# Substitutions in a minibinder against an HTH luxR-type domain-containing protein

The target was an HTH luxR-type domain-containing protein from Pseudomonadota.

Target sequence: MNNYLIAGAPGELTARWQGAFPEGRTLAVSDLSAALPSGSVLWLPASGPDWRATLTALRQRAPQAAVVVMSAVPEVGEARDALAAGARAYCHIAASPGLLREVGLVVAHGGLWLGEALMSRLLGTLASALPPRPAASELDSLSARELEVARAVADGLSNKEVAERLGIAERTVKAHLGMVFSKLGVRDRLQLMLRLGHGADADLAG

Starting binder sequence: DSSYYFYFNPGMDEKARKAFEKLFEEAMKKGTFDVREFARKMVEALEKLNIHISREELAMYLLEYEIRALRYLEEKRKQ

Co-folded model of the target and the binder:
């Protein structure tokens, strides 16, 4: 795997990068005229006003190489701009050598690497597009048995399996599901599973 | 602060991919890309297909479509 640092980083950050890639080399954009080996990774500091134009030039001159943009002050808009211009990764310029090597490995194999801020924004966008998770007060409308049935169905259990788990008849499970559907405003089992079975929520706010 | 990453995805379900590509074509015909509306349509398509994808994996697909839309609309704006 061949790693190249595009000129423009301060000396201390160049040394940190070199620690991650001891055999890595620093190149100017003008030096990228020839075919780079497949799996080459270009590391571009998001410094100075022209880094976006530099990224475009890298993509034109070395379209087979993966580009990683490194930022001193990572932000979602900058990350989006980098990825839209063809970068495969966006990370902090002061990332540890171990993290830099991991990023390089991911992009060399055709993967994407996102910063926490951009991923969090995307997950937030998806949360607003998904059916809302029932509020605790909404679940209070369910009887204790109805709630047990609803949670078991959300875990993927069949009506027969729910009946066995709860020690009740399968027809009783169906009756409870009917009430759950009515009280939560869902039409069928699949909608219930989607409503309750989706993962992360605001309980993990940090 | 932790960093997120996504290794190369081994592949999207073909039915989901085809549905998302149709949604993308429709969005580009409108000439604008509303990321929240596109996300809703993606989720609706998955529901109709009875396909389950983790939130993180779906976020990566949404990002790829957002990036493609930004590139396409920038090219059309410059014409």
């Amino acid at each position: 795997m061949n790693n190249y640092l595009i000129a423009g980083a301060p000396g201390e950050l160049t040394a940190r990068w070199q620690g991650a890639f001891p055999e890595g080399r620093t190149l100017a954009v003008s030096d990228l005229s020839a075919a780079l080996p497949s799996g080459s990774v270009l590391w571009l500091p998001a410094s100075g006003p022209d880094w976006r134009a530099t990224l475009t030039a890298l993509r034109q001159r070395a379209p087979q190489a993966a580009v990683v943009v490194m930022s001193a002050v990572p932000e979602v808009g900058e990350a989006r701009d980098a990825l839209a211009a063809g970068a495969r990764a966006y990370c902090h310029i002061a990332a540890s050598p171990g993290l830099l090597r991991e990023v390089g490995l991911v992009v060399a194999h055709g993967g994407l690497w996102l910063g926490e801020a951009l991923m969090s924004r995307l997950l937030g966008t998806l949360a607003s597009a998904l059916p809302p998770r029932p509020a605790a007060s909404e679940l209070d409308s369910l009887s204790a048995r109805e709630l047990e049935v609803a949670r078991a169905v959300a875990d993927g259990l069949s009506n027969k399996e729910v009946a066995e788990r709860l020690g009740i008849a399968e027809r009783t499970v169906k009756a409870h599901l009917g009430m759950v559907f009515s009280k939560l405003g869902v039409r069928d089992r699949l909608q219930l599973m989607l409503r309750l079975g989706h993962g992360a929520d605001a309980d993990l706010a940090g | 602060d932790s960093s997120y990453y996504f290794y190369f995805n081994p592949g999207m379900d073909e039915k989901a991919r085809k549905a998302f590509e149709k949604l993308f074509e429709e969005a580009m015909k409108k000439g604008t890309f509303d990321v929240r509306e596109f996300a809703r349509k993606m989720v609706e398509a998955l529901e109709k297909l009875n396909i389950h994808i983790s939130r993180e994996e779906l976020a990566m697909y949404l990002l790829e479509y957002e990036i493609r839309a930004l590139r396409y609309l920038e090219e059309k704006r410059k014409q």

All structures and outcomes here were predicted by computer, and none was tested experimentally.

Variant 1. With Glu56→Trp, the binder ranked below the starting design, the first incumbent, in predicted binding. Glu56, in helix 3, had only grazed target Met119 and Leu123, and the variant could not be placed reliably on the target. Despite those hydrophobic neighbours, there may have been no room for an indole ring.

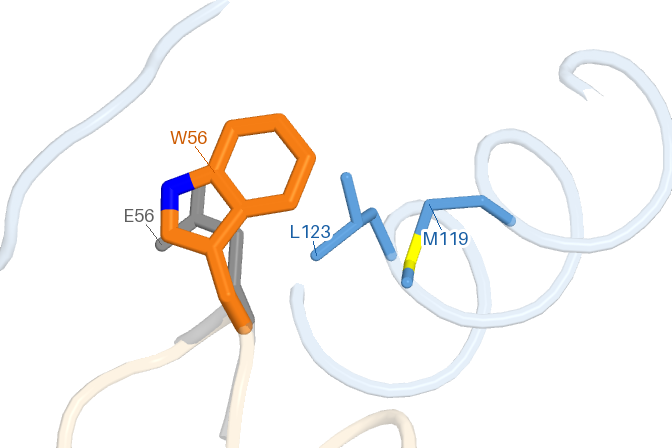
Glu56→Trp laid onto the earlier pose, with the old side chain gray, the new one orange, and target Met119 and Leu123 blue. The close-ups each come from a single predicted structure, whose polar contacts are dashed; the text counts only contacts that most of the models share.

Variant 2. After Arg55→Asn, binding was expected to decrease relative to the incumbent. Arg55, in helix 3, had rested against target His198, and with asparagine the binding mode became uncertain. A short, polar amide probably offered too little packing surface.

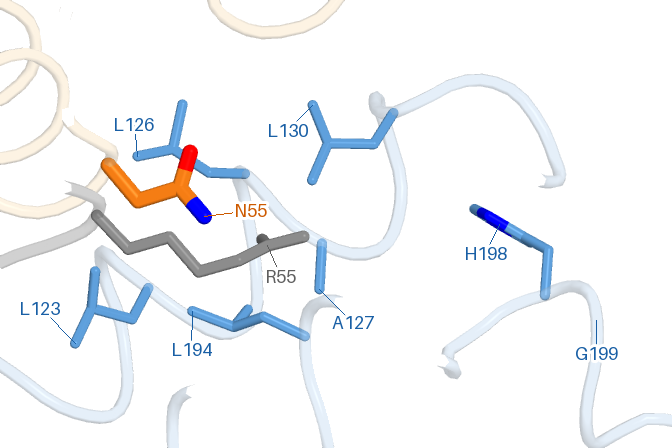
Arg55→Asn with target Leu123, Leu194 and His198.

Variant 3. In this binder, Tyr7→Phe/Glu47→Asp/Asn50→His left predicted binding about the same. Loop residue Phe7 made a backbone hydrogen bond with target Leu112, where tyrosine had leaned on target Val106. Binder positions 47 and 50 lost their faint contacts around target Leu190. Gains and losses may have cancelled, and the substitutions were not kept.

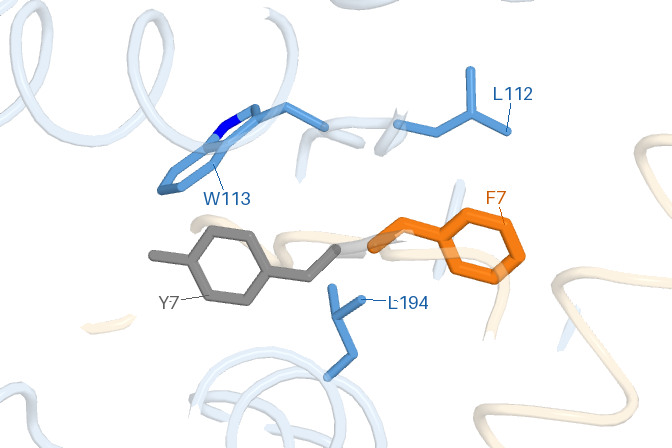
Tyr7→Phe with target Leu112 and Trp113, the old binder laid onto the new pose.

Variant 4. With Tyr5→Glu/Asn50→Asp/Leu63→His, the design fell below the incumbent in modelled binding. Tyr5, in the binder's strand, had lain against target Trp113, and Leu63, in helix 3, among target Leu114, Leu118 and Leu122. No dependable complex emerged. Polar histidine plausibly suited that leucine cluster poorly, but its effect was not isolated.

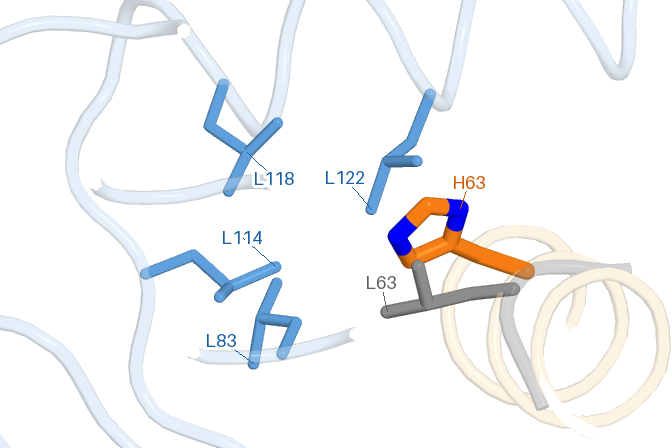
Leu63→His with target Leu83, Leu114, Leu118 and Leu122.

Variant 5. After Tyr5→Ser, binding was expected to weaken. The binder's placement became unreliable, so new contacts could not be read. Serine was probably too small to replace the surface that tyrosine had presented to target Trp113.

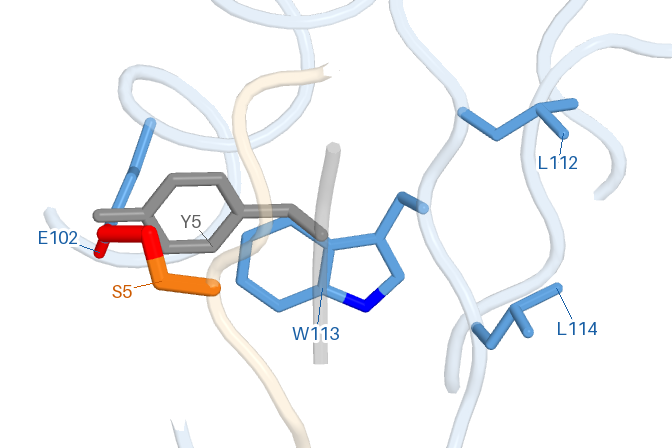
Tyr5→Ser with target Glu102 and Trp113.

Variant 6. Glu47→Ser greatly boosted predicted binding, and this variant became the incumbent. Glu47, in helix 2, had merely brushed target Leu190, Gln191 and Leu194, whereas serine hydrogen-bonded to target Asp188 and Gln191. A small, neutral hydroxyl probably suited that acidic neighbour better than a carboxylate did. Binder Val43 moved from target Leu130 to Gln191, and binder Ala39 met target Leu126.

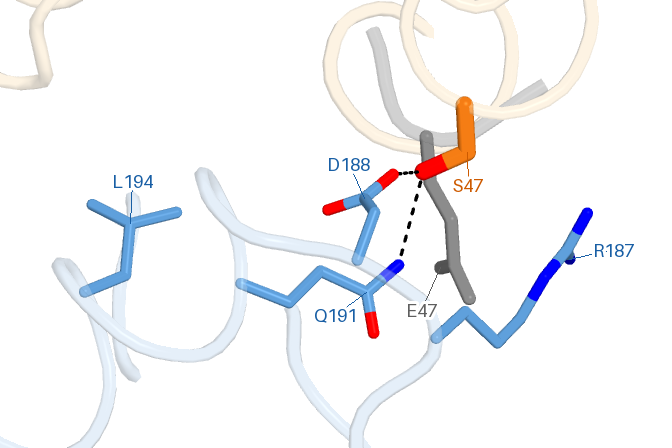
Glu47→Ser with target Arg187, Asp188, Gln191 and Leu194.

Variant 7. With Ser3→Gly/Tyr5→Arg, the binder ranked above the incumbent in predicted binding and replaced it. Both strand positions had pressed against target Trp113. Now Gly3 only skimmed that stretch, Arg5 lay against target Val106, and binder Arg36 gained a hydrogen bond to the backbone of target Ser128. Arginine's long aliphatic stem may have supplied useful packing, though neither substitution was tested alone.

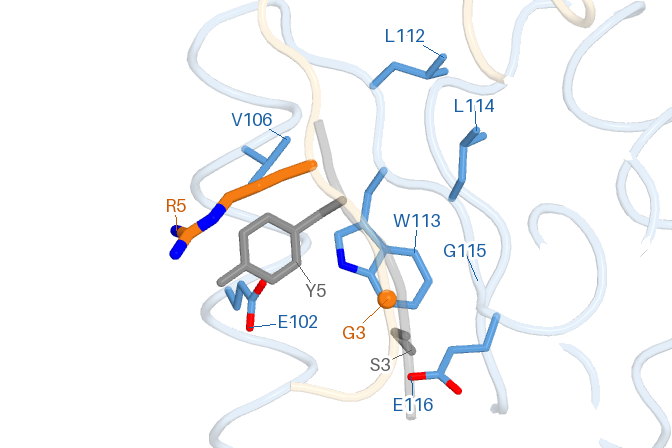
Ser3→Gly/Tyr5→Arg with target Glu102, Val106 and Trp113, the old binder laid onto the new pose.

Variant 8. After Asp1→Asn/Arg5→Asp/Leu46→Lys, binding was expected to drop sharply. Asp5 still met target Val106, and position 46, in helix 2, traded hydrophobic contact with target Leu190 for a salt bridge to target Asp201. Binder Val35 and Arg36 lost hold of target Thr125 and Ser128, respectively. These losses may have outweighed the new ion pair.

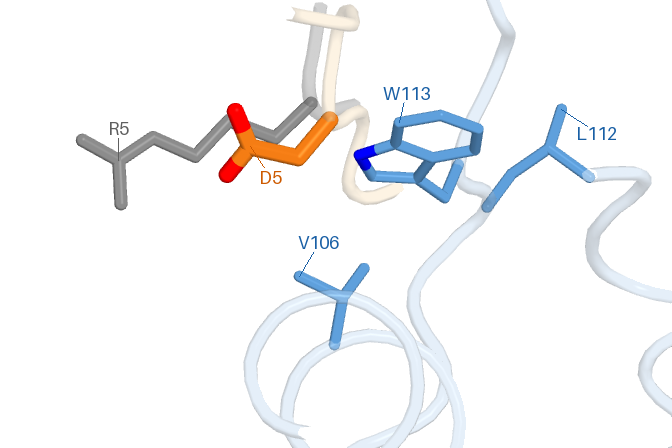
Arg5→Asp with target Val106 and Trp113, the old binder laid onto the new pose.

Variant 9. Ser47→Lys/Leu62→Val/Arg71→Val reduced computed binding. Lys47 forfeited the hydrogen bonds to target Asp188 and Gln191. In helix 3, the shorter Val62 kept target Leu126 but lost Leu122 and Thr125, while Val71 touched target Ala84 without arginine's hydrogen bond to its backbone. The whole binder also shifted, which further obscured the cause.

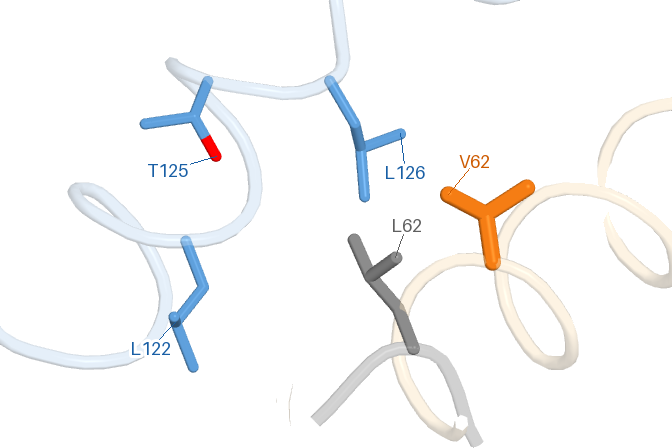
Leu62→Val with target Leu122, Thr125 and Leu126.

Variant 10. With Arg5→Tyr/Leu70→Lys, the design ranked below the incumbent in predicted affinity. Tyr5 gave up target Val106 and only grazed Trp113 and Leu114. Leu70, in helix 3, had lacked a steady partner, and lysine put a positive charge beside target Arg80. Both repulsion and lost packing may have contributed.

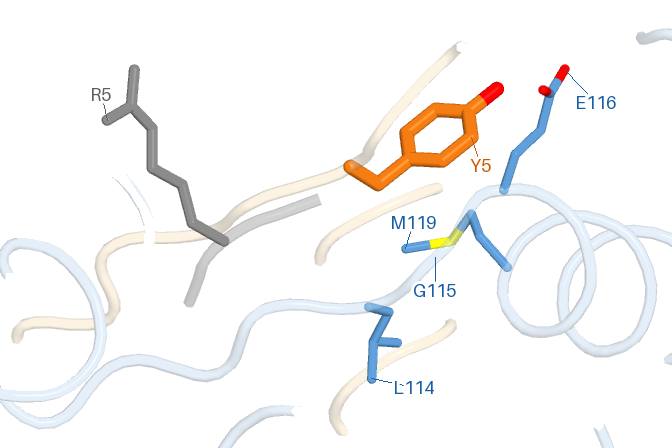
Arg5→Tyr with target Leu114, Glu116 and Met119, the old binder laid onto the new pose.

Variant 11. After Asp1→Tyr/Phe8→Asp, binding was expected to stay about level, and the incumbent was retained. Both loop positions made only glancing contacts before and after, including position 1 with target Leu99 and position 8 with target Gly110. That loose engagement probably explained their tolerance of such different chemistry.

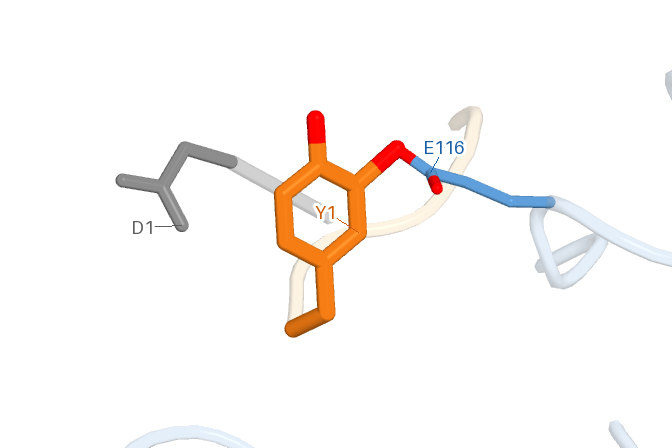
Asp1→Tyr with target Glu116, the old binder laid onto the new pose.

Variant 12. Ser2→Lys/Arg55→Pro/Leu70→Glu improved predicted binding, and all three were carried forward. Lys2 preserved a backbone hydrogen bond with target Glu116 and added packing against it. Pro55 settled against target Leu190 and Met193, giving up arginine's wider reach and its hydrogen bond to the Met193 backbone. Glu70 formed a salt bridge with target Arg80, where lysine had faced a like charge. Charge complementarity plausibly helped, though the credit could not be divided.

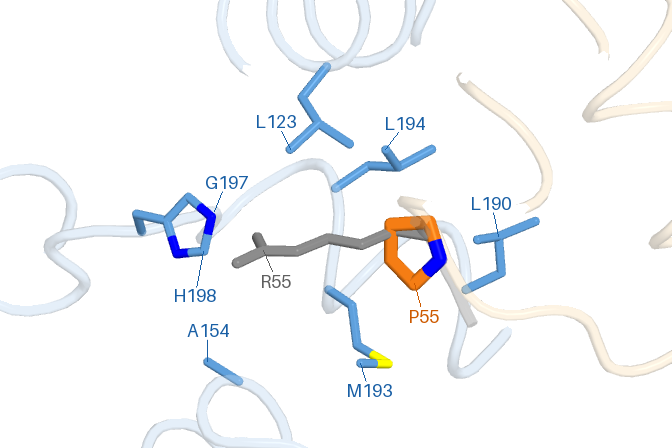
Arg55→Pro with target Leu123, Leu190, Met193 and Leu194.

Variant 13. With Phe6→Leu/Ile53→Ala/Glu66→Pro, the binder fell far below the incumbent in modelled binding. Strand residue Phe6 had nestled against target Leu114 and Met119, loop residue Ile53 had brushed target Leu190, and Glu66 had formed salt bridges with target Arg80 and Arg121. No trustworthy arrangement was found. Proline removed that charge and may also have disrupted helix 3 midway, unlike Pro55 near its start.

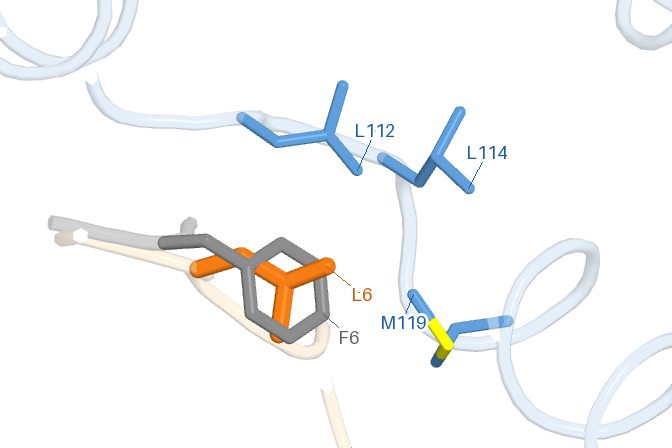
Phe6→Leu with target Leu112, Leu114 and Met119.

Variant 14. After Tyr7→Asn/Met60→Phe, binding was expected to decrease. Asn7 lost the ring's contacts with target Val106 and Gly111, while Phe60, in helix 3, kept target Leu112 but lost Leu114. Asparagine may have been too small, and phenylalanine less adaptable than flexible methionine.

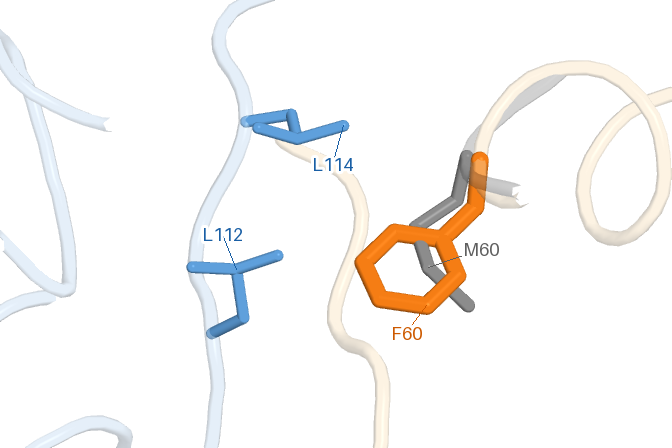
Met60→Phe with target Leu112 and Leu114.

Variant 15. Arg5→Met/Phe6→Trp/Val35→Ile reduced predicted binding. In this incumbent, Arg5 had formed a salt bridge with target Glu102, which neutral methionine could not sustain. Trp6 lost the backbone hydrogen bond to target Leu112 and the packing against Leu114 and Met119, perhaps through excess bulk. Ile35, in helix 2, met target Thr125 as valine had.

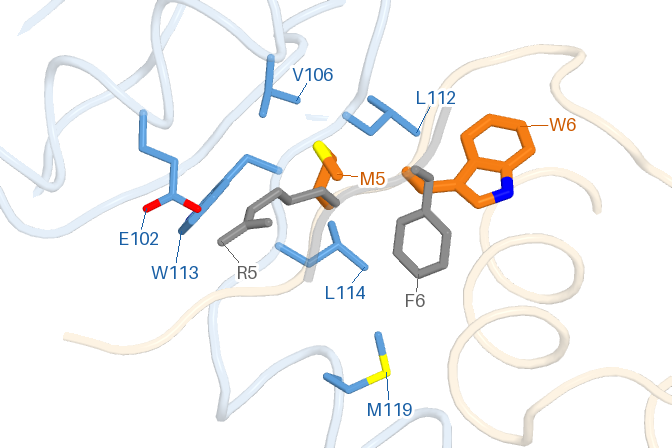
Arg5→Met/Phe6→Trp with target Glu102, Leu112, Leu114 and Met119.

Variant 16. With Ile67→Leu, the design ranked below the incumbent in computed binding. Both isomers, in helix 3, sat against target Leu83 and Ala84, so local contacts did not explain the result. Farther off, binder Arg5 lost target Glu102, and binder Phe6 lost target Leu114 and Met119, hinting that the altered branching disturbed the strand.

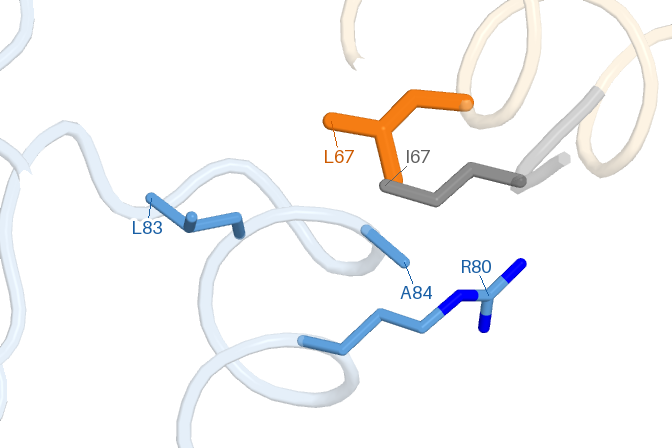
Ile67→Leu with target Arg80, Leu83 and Ala84.

Variant 17. After Leu46→Val, binding was expected to remain roughly unchanged, and the incumbent stayed. Val46 engaged target Leu190 more fully than leucine had, but binder Val35 and Arg36 released target Thr125 and Ala129, respectively. A gain at one end of helix 2 apparently offset losses at the other.

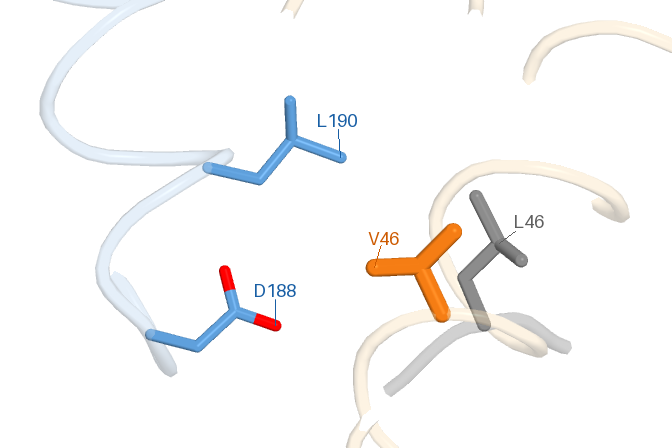
Leu46→Val with target Asp188 and Leu190.

Variant 18. Lys2→Asn/Glu66→Tyr greatly reduced predicted binding. Lys2 had engaged target Glu116, Glu66 had paired with target Arg80 and Arg121, and the variant had no reliable placement. As in variant 13, losing the Glu66 carboxylate was a plausible cause, though neither variant isolated it.

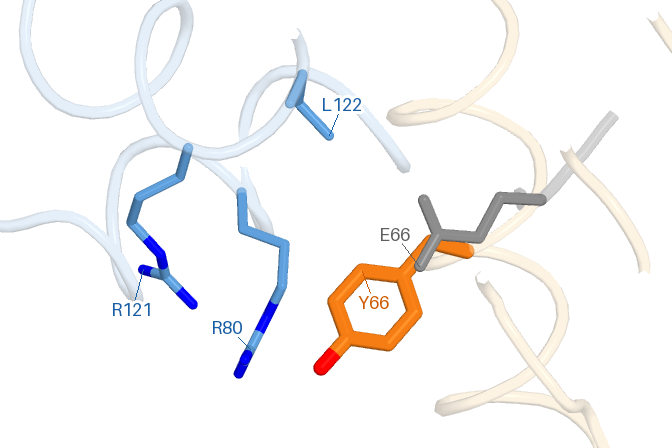
Glu66→Tyr with target Arg80, Arg121 and Leu122.

The best design overall was variant 12, which carried Ser2→Lys/Ser3→Gly/Tyr5→Arg/Glu47→Ser/Arg55→Pro/Leu70→Glu. It was predicted to bind far better than the start, through a confidently modelled interface.

Final binder sequence: DKGYRFYFNPGMDEKARKAFEKLFEEAMKKGTFDVREFARKMVEALSKLNIHISPEELAMYLLEYEIRAERYLEEKRKQ

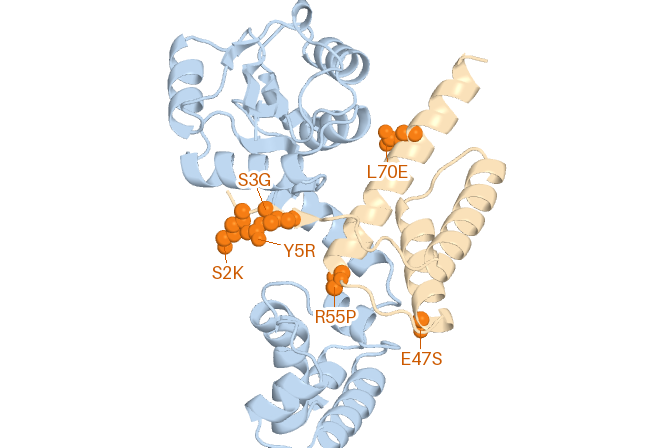
The final complex, with the target pale blue, the binder pale orange and side chains that differ from the start as orange spheres.

The predictions favored a binder whose positions 2, 4 and 6 paired backbone to backbone with target Glu116, Leu114 and Leu112. Along that segment they favored arginine at 5 for target Glu102 and Val106, phenylalanine at 6 for target Leu114 and Met119, and probably an aromatic ring at 7. In helix 2, the clearest single lesson was a small hydrogen-bonding serine at 47, facing target Asp188.

In helix 3, they favored nonpolar side chains: Pro55 against target Leu190 and Met193, Leu58, Ala59, Met60, Leu62 and Leu63 across the target's hydrophobic surface from Leu112 to Leu126, and Ile67 against target Leu83 and Ala84. Beside these, glutamates at binder positions 66 and 70 complemented target Arg80, with Glu66 also reaching target Arg121.

The predictions disfavored serine at binder position 5, asparagine at 55, tryptophan at 56 and even leucine at 67. Combined substitutions gave less certain warnings against an acid at 5, resizing Phe6, a polar residue at 63, removing the charge at 66, and lysine at 46, 47 or 70.